Side-chain changes in a nanobody directed at an OmpA family protein

The site on this OmpA family protein from Pseudomonadota mixes nonpolar side chains with acids, bases and amides across helices, strands and loops. A binder must cover the oily groups without stranding polar ones away from both water and a partner. All structures and outcomes described here were computed, and none was measured.

Target sequence: MSSIEAIKSELGATETARGTLVALPGDVLFDFDKADIRPSARPILAKLAQLIESEKPGSISIEGHTDSKGDESYNDRLSLARARAVRDFLKDVHQVPGDTMKATGLGEDRPTAPNANPDGSDDEQGRQQNRRVEIVLGDG

Starting nanobody sequence: EVQLVESGGGQVETGGSLRLSCQASGSTFSIVLMAWFRQRPGKEREFVATIFIGSGLATYGSSVKGRFTISRDNAKSTVYLQMNSLKPEDTAVYYCYAWRGIQSSWGQGTQVTVSS

Predicted starting complex, target first:
């Protein structure tokens, strides 16, 4: 297994039409309602920086996502702040060139799991899956 | 899909110990890390500990560091949380968590009650 493949496996990275996707769980990266990177999340971001160094992507998209709880405009701001926190951590701590990274907040608009069960009751597991930061390593 | 089953919760006196277990089944080969979270009554869910399955690297929340130890048995697809020097503040539902890159899985939770 190549060094790049080992790093991808450790991050759970997948290949998509947009490039290599790493989806980091929000609950591991951040405390509730916060955008500051937990100290305990630093090893996973260091591994992401190693992947970036190895792949040398032309562009990096850092996309923040929330669940559907709370105000939509608040979730837009939180998701953007979280994406920026990841970008800034990679830039400041791991010297990833800032001009290759674009931070975007997508709020609650792009769920990957249901936020509610069919009967309208809360689907906490789905909401937790939706709270995430997606990083796409592209060609440019 | 990964299913997680917690066990080992219960009632214990202050200063006591408990060991929680979380067994994963299903597509366990893809699990990157496992973690414990807890939810105290009336509080938001909080991070307790995480362990990377491949390397065994473990990290802890500040309120439990030095008292709790997370460990793994990869042959059994099981993660443990050894909880020592328990305090009433540790009373919570403890949830096992597994992260597989794209998807996350959660257990149903196990109650830990620490009496005065």

Residues are numbered sequentially along each chain, without an antibody numbering scheme. Initially, the nanobody's three binding loops (CDRs) and its framework both met the target. Each step altered the baseline, meaning the best design up to that point.

1. I102M, in CDR3, was predicted to be tolerated, with no appreciable gain. Isoleucine had rested against target T14, whereas the flexible methionine reached target L21 and A23 and hydrogen-bonded through its backbone to Q129. Binder W99 lost contact with target L11, so gains and losses may have cancelled. The baseline stayed unchanged.

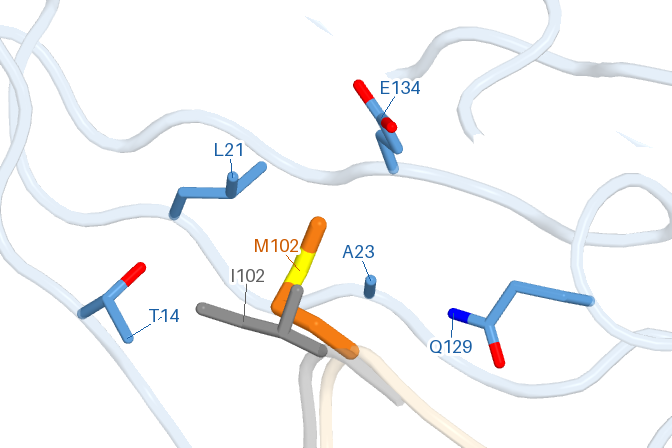
I102M near target T14, L21, A23 and Q129, with the old side chain gray, the new one orange and target residues blue. Each close-up shows one of several predicted models, with close polar atoms joined by dashes; the text counts only contacts that most of the models share.

2. G54K, in CDR2, came out ahead in the prediction and entered the baseline. Glycine had made no consistent contact, but lysine hydrogen-bonded to target S9. Binder S55 and T59 gained hydrogen bonds to target E10 and the S40 backbone, while binder V32 shifted from E10 to L11, and Y97 and W99 lost some packing. A long, positive donor plausibly suited this polar, acidic stretch of helix.

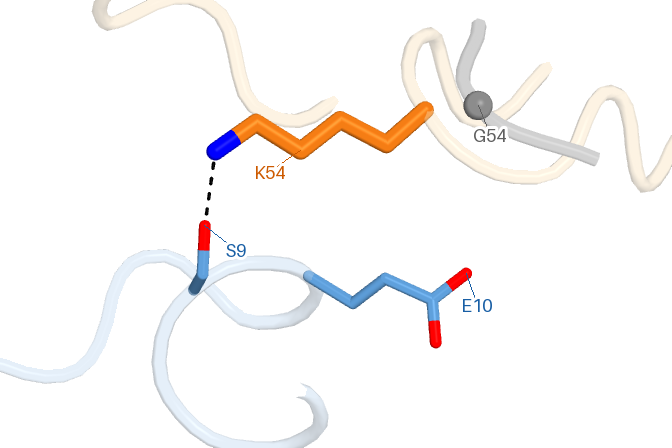
G54K beside target S9 and E10.

3. K54T with S55Y, both in CDR2, was predicted to bind worse. The short threonine lost the bond to target S9, and tyrosine traded serine's bond to E10 for packing against E10 and K47. The added surface apparently did not repay the lost polar contacts, and neither change was kept.

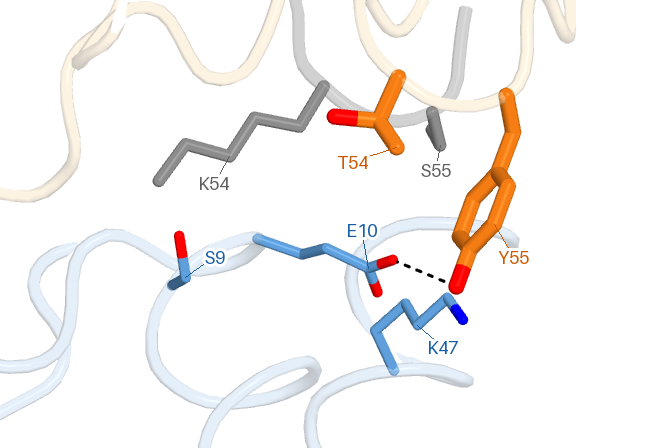
K54T and S55Y with target S9, E10 and K47.

4. The CDR1 pair F29S and V32T was computed to be unfavorable and was dropped. Position 29 had no lasting target contact with either side chain. Valine had lain against target L11, whereas the similarly shaped but polar threonine only grazed S9, E10 and G12. Lost nonpolar contact could explain the result, as could an effect of F29S on loop shape.

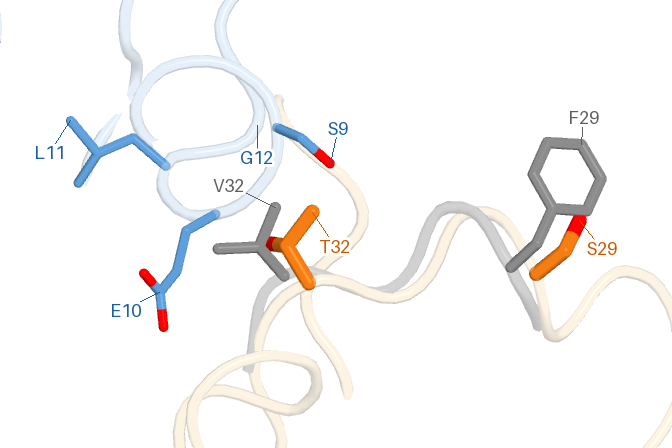
F29S and V32T with target S9, E10, L11 and G12.

5. K54H together with I102Y gave a poorer predicted binder. Histidine lay against target E10 without retaining lysine's bond to S9. Tyrosine kept the backbone bond to target Q129 that isoleucine made in this baseline, adding a hydrogen bond to T14 and packing with T14 and L21. The loss at position 54 may have outweighed these additions, and both changes were discarded.

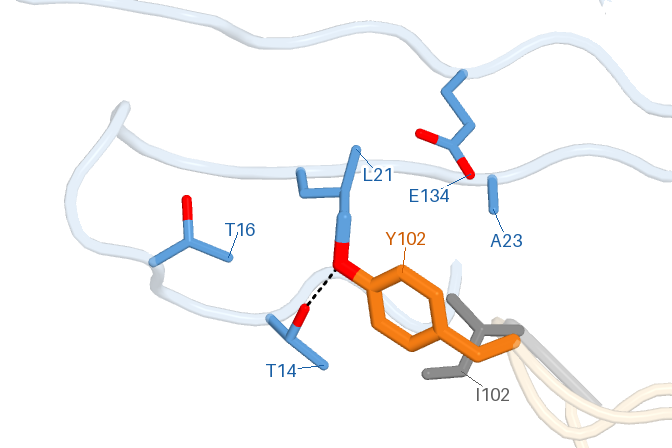
I102Y among target T14, T16, L21, A23 and E134.

6. V32A combined with Q103L, in CDR3, came out behind in the prediction and was set aside. The smaller alanine touched target E10 in place of L11, which binder W99 now reached. Leucine, like glutamine before it, only brushed target Q129, and binder I102 lost its backbone bond to that residue. Either loop could have been responsible.

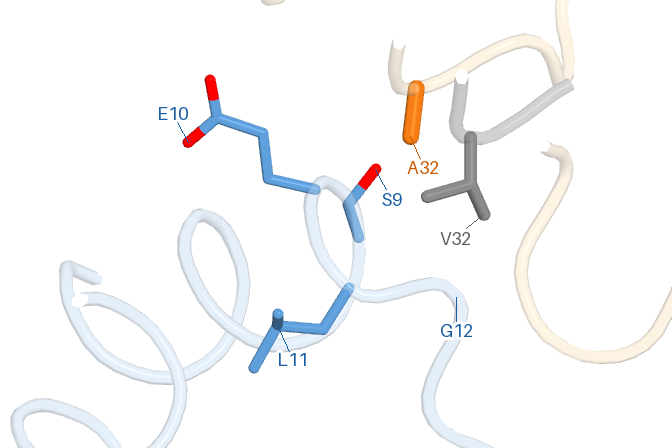
V32A beside target S9, E10, L11 and G12.

7. L57V, in CDR2, was predicted to be damaging, so leucine remained. Leucine had covered target P43, but valine, one carbon shorter, made no regular contact. Binder V32, F52 and W99 picked up packing, while S55 lost its bond to target E10. Position 57 seemed to need enough length to reach the proline ring.

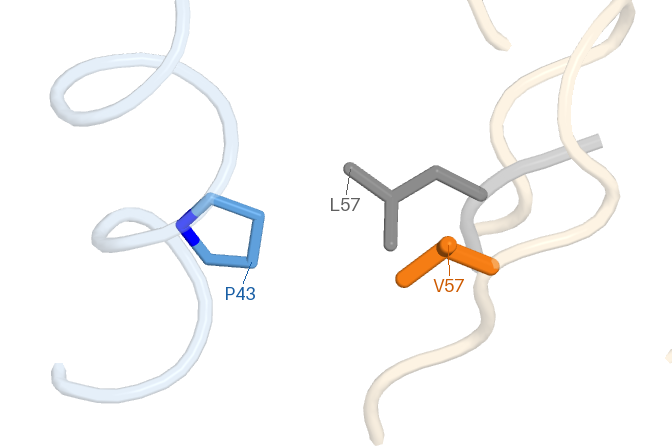
L57V next to target P43.

8. With K54N and S55L, the nanobody was predicted to bind worse, and the baseline stood. Asparagine lost the bond to target S9, while leucine, unable to reproduce serine's bond to E10, merely skimmed E10 and K47. The backbone bond from binder I102 to target Q129 also disappeared. Asparagine can donate hydrogen bonds but probably lacked lysine's reach.

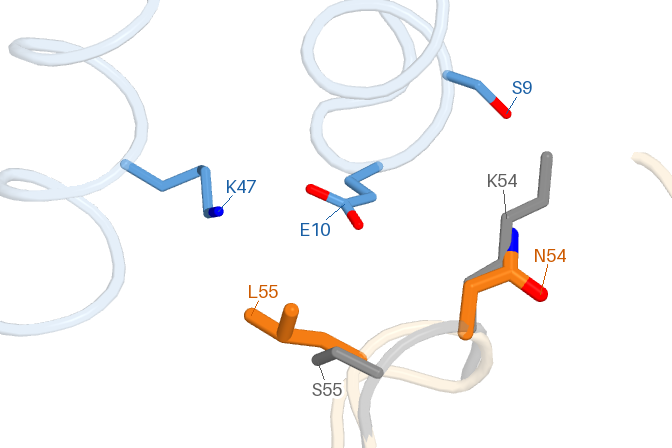
K54N and S55L with target S9, E10 and K47.

9. F52E with K54H, both in CDR2, was computed to be strongly unfavorable and was rejected. Phenylalanine had contacted target I44 and lysine had bonded to S9, but the variant could not be placed reliably on the target. Since K54H had appeared in step 5 without such a collapse, a charge facing nonpolar I44 was the likelier cause, although F52E was never tested alone.

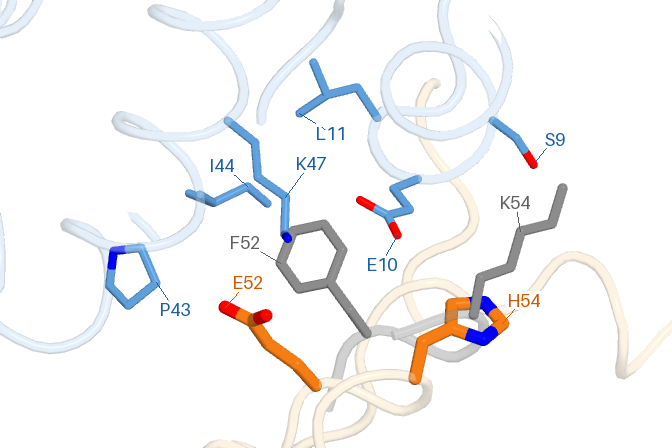
F52E and K54H with target S9, E10, P43 and I44.

10. A58T, in CDR2, paired with Q103R was a poorer predicted binder and was not adopted. Neither alanine nor threonine engaged the target consistently. Arginine pressed against target Q129, which glutamine had only brushed, but binder W99 lost its hydrogen bond to the target A23 backbone. The bulkier, charged side chain may have unsettled CDR3.

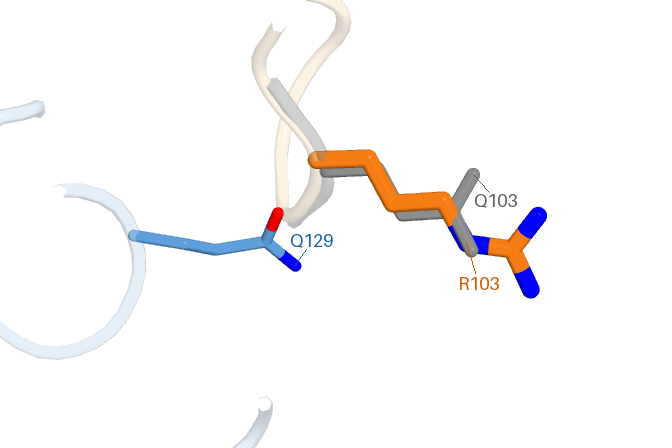
Q103R beside target Q129.

11. W99I, in CDR3, fell far behind in the prediction, and tryptophan was retained. Its indole had donated a hydrogen bond to the target A23 backbone and covered A23, L24 and P25. With isoleucine, no dependable binding arrangement emerged. Nonpolar character alone seemed unable to replace a broad ring bearing an NH group.

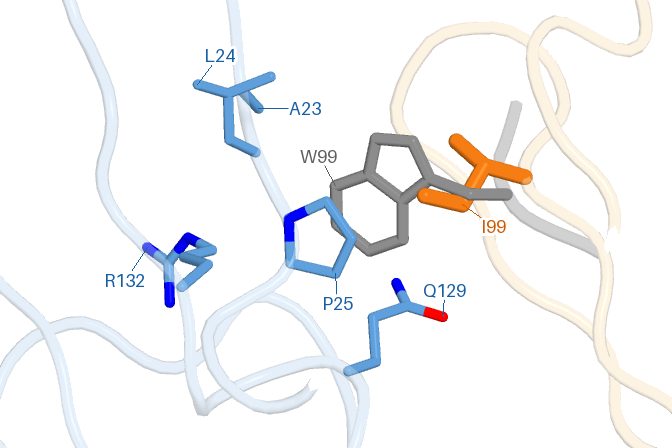
W99I laid onto the earlier design's pose, with target A23, L24, P25, Q129 and R132.

12. L57F left predicted binding essentially level, so the baseline kept leucine. Phenylalanine preserved the contact with target P43 and extended to K47. Alongside step 7, this suggested that reaching the proline mattered, while further bulk added little.

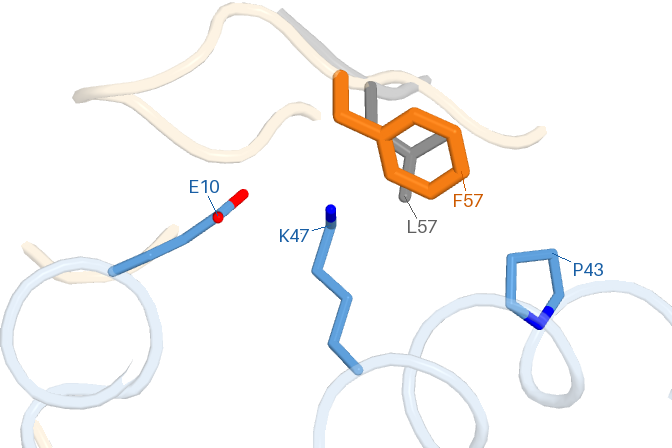
L57F with target E10, P43 and K47.

13. W99M was predicted to be damaging and went no further. Of tryptophan's contacts with target A23, L24 and P25, methionine kept only P25, and the hydrogen bond vanished. Binder I102 moved against A23 but lost its backbone bond to target Q129. A flexible chain apparently filled the indole's space only in part.

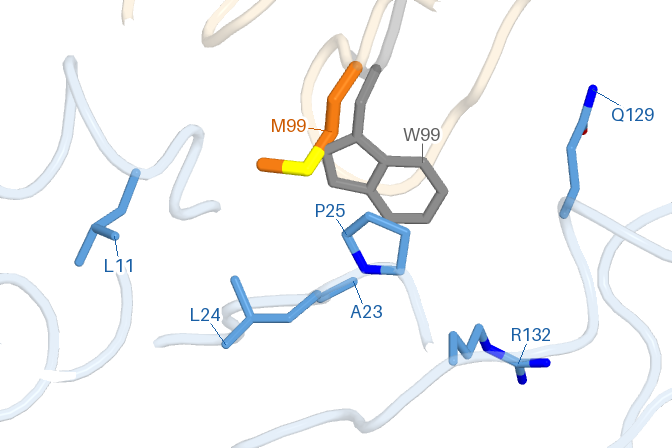
W99M among target A23, L24, P25 and Q129.

14. V32T together with W99F was predicted to bind worse, leaving the baseline intact. Threonine exchanged valine's contact with target L11 for packing and a hydrogen bond to the backbone at E10. Phenylalanine, which has no ring NH, lost the A23 bond and touched only P25, and the bond from binder I102 to target Q129 was again absent. Aromaticity alone seemed insufficient, though V32T may have contributed.

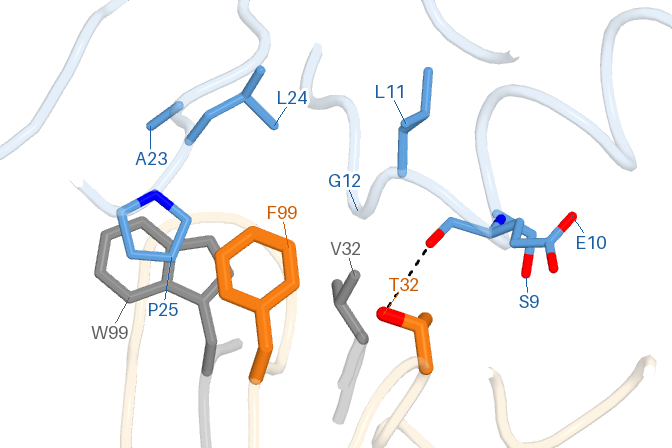
V32T and W99F with target E10, L11, A23, L24 and P25.

15. Y97N with I102M, both in CDR3, was predicted to be advantageous and became the baseline. Asparagine gave up tyrosine's hydrogen bond and packing with target Q128, which binder F37 now contacted. Methionine kept the backbone bond to target Q129 and spread over L21, T112 and E134. Binder L33 gained target P25, and binder E44 left target F32 and formed a salt bridge with K69, while binder T59 lost its bond to S40. A smaller residue at 97 may have let the surfaces resettle, but I102M had been tested alone only on the starting design, so the credit belonged to the pair.

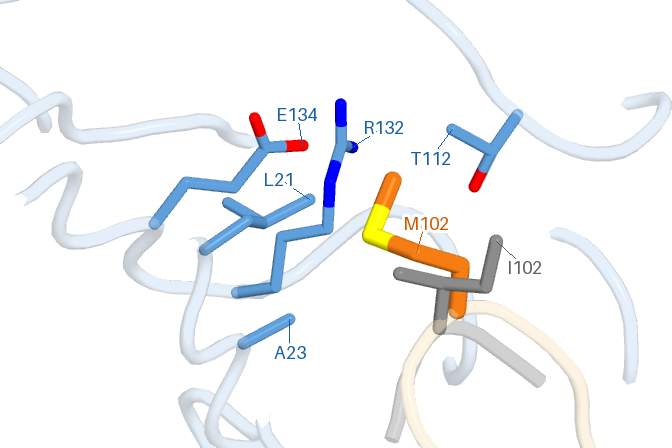
I102M with target L21, A23, T112, R132 and E134.

16. A58T, this time alone, yielded a better predicted binder and was carried forward. Both side chains made only glancing contact with target S40. Binder W99 gained target R132, whereas binder S55 lost its bond to E10 and T59 its packing with A41. These contacts did not clearly explain the gain. The contrast with step 10 could reflect Q103R or the different baseline.

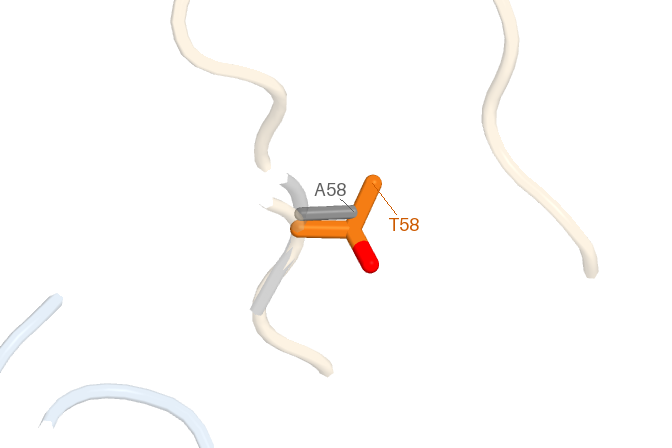
A58T, with no target residue close enough to be drawn.

17. W99D was predicted to be severely damaging and was discarded. Tryptophan had by now contacted target A23, L24, P25, Q128, Q129 and R132 while bonding to the A23 backbone, and aspartate left no credible modelled complex. A small carboxylate could neither cover that surface nor donate the bond, and would probably be costly to bury.

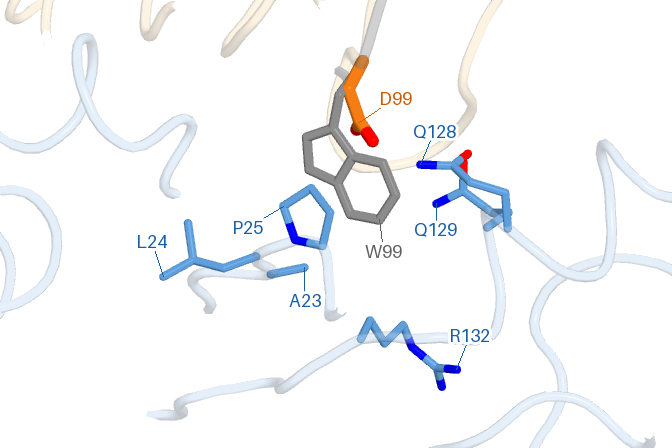
W99D laid onto the earlier design's pose, with target A23, L24, P25, Q128, Q129 and R132.

18. S55I was computed to be roughly neutral, and serine stayed. Serine now simply lay against target E10, and isoleucine kept that contact while adding K47. Binder V32, E44 and F52 lost packing with target G12, K69 and L24, respectively, perhaps offsetting the addition.

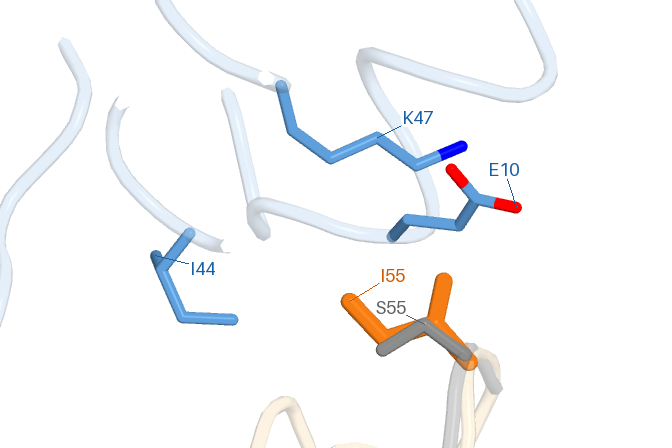
S55I near target E10, I44 and K47.

The best design was that of step 16, carrying G54K, A58T, Y97N and I102M. It had a confidently modelled interface and was predicted to bind far better than the starting nanobody.

Final sequence: EVQLVESGGGQVETGGSLRLSCQASGSTFSIVLMAWFRQRPGKEREFVATIFIKSGLTTYGSSVKGRFTISRDNAKSTVYLQMNSLKPEDTAVYYCNAWRGMQSSWGQGTQVTVSS

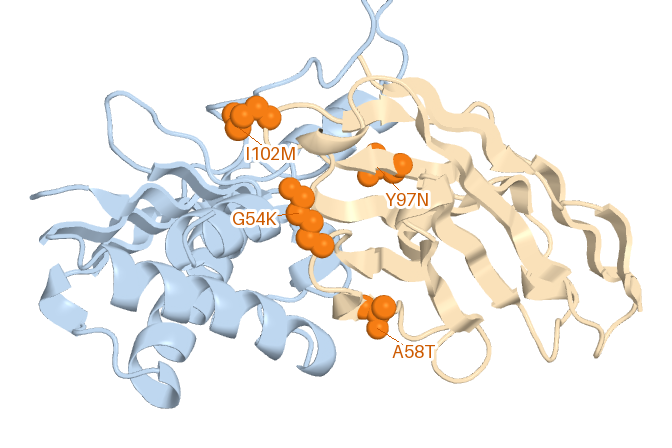
The whole final complex, with the target pale blue, the binder pale orange and side chains differing from the start as orange spheres.

The predictions favored, above all, tryptophan at binder position 99, covering target A23 to P25 and donating a hydrogen bond to the A23 backbone. In CDR2 they favored a long donor, lysine, at 54 for target S9, and nonpolar side chains facing target P43 and I44: phenylalanine at 52 and leucine or phenylalanine at 57. Threonine at 58 helped for unclear reasons, as did asparagine at 97 paired with methionine at 102, while position 55 accepted serine or isoleucine. Valine at 32 covered target L11, although its replacements were tested only in pairs. Framework F37, F47 and W106 supplied aromatic packing, and binder E44 formed salt bridges with target K69 and R127 despite lying near acidic D122 and E124, but these positions were never varied.

The predictions argued against replacing the indole at 99 or shortening the side chain at 57 and, on the evidence of paired changes, against giving up lysine at 54 or placing an acid at 52.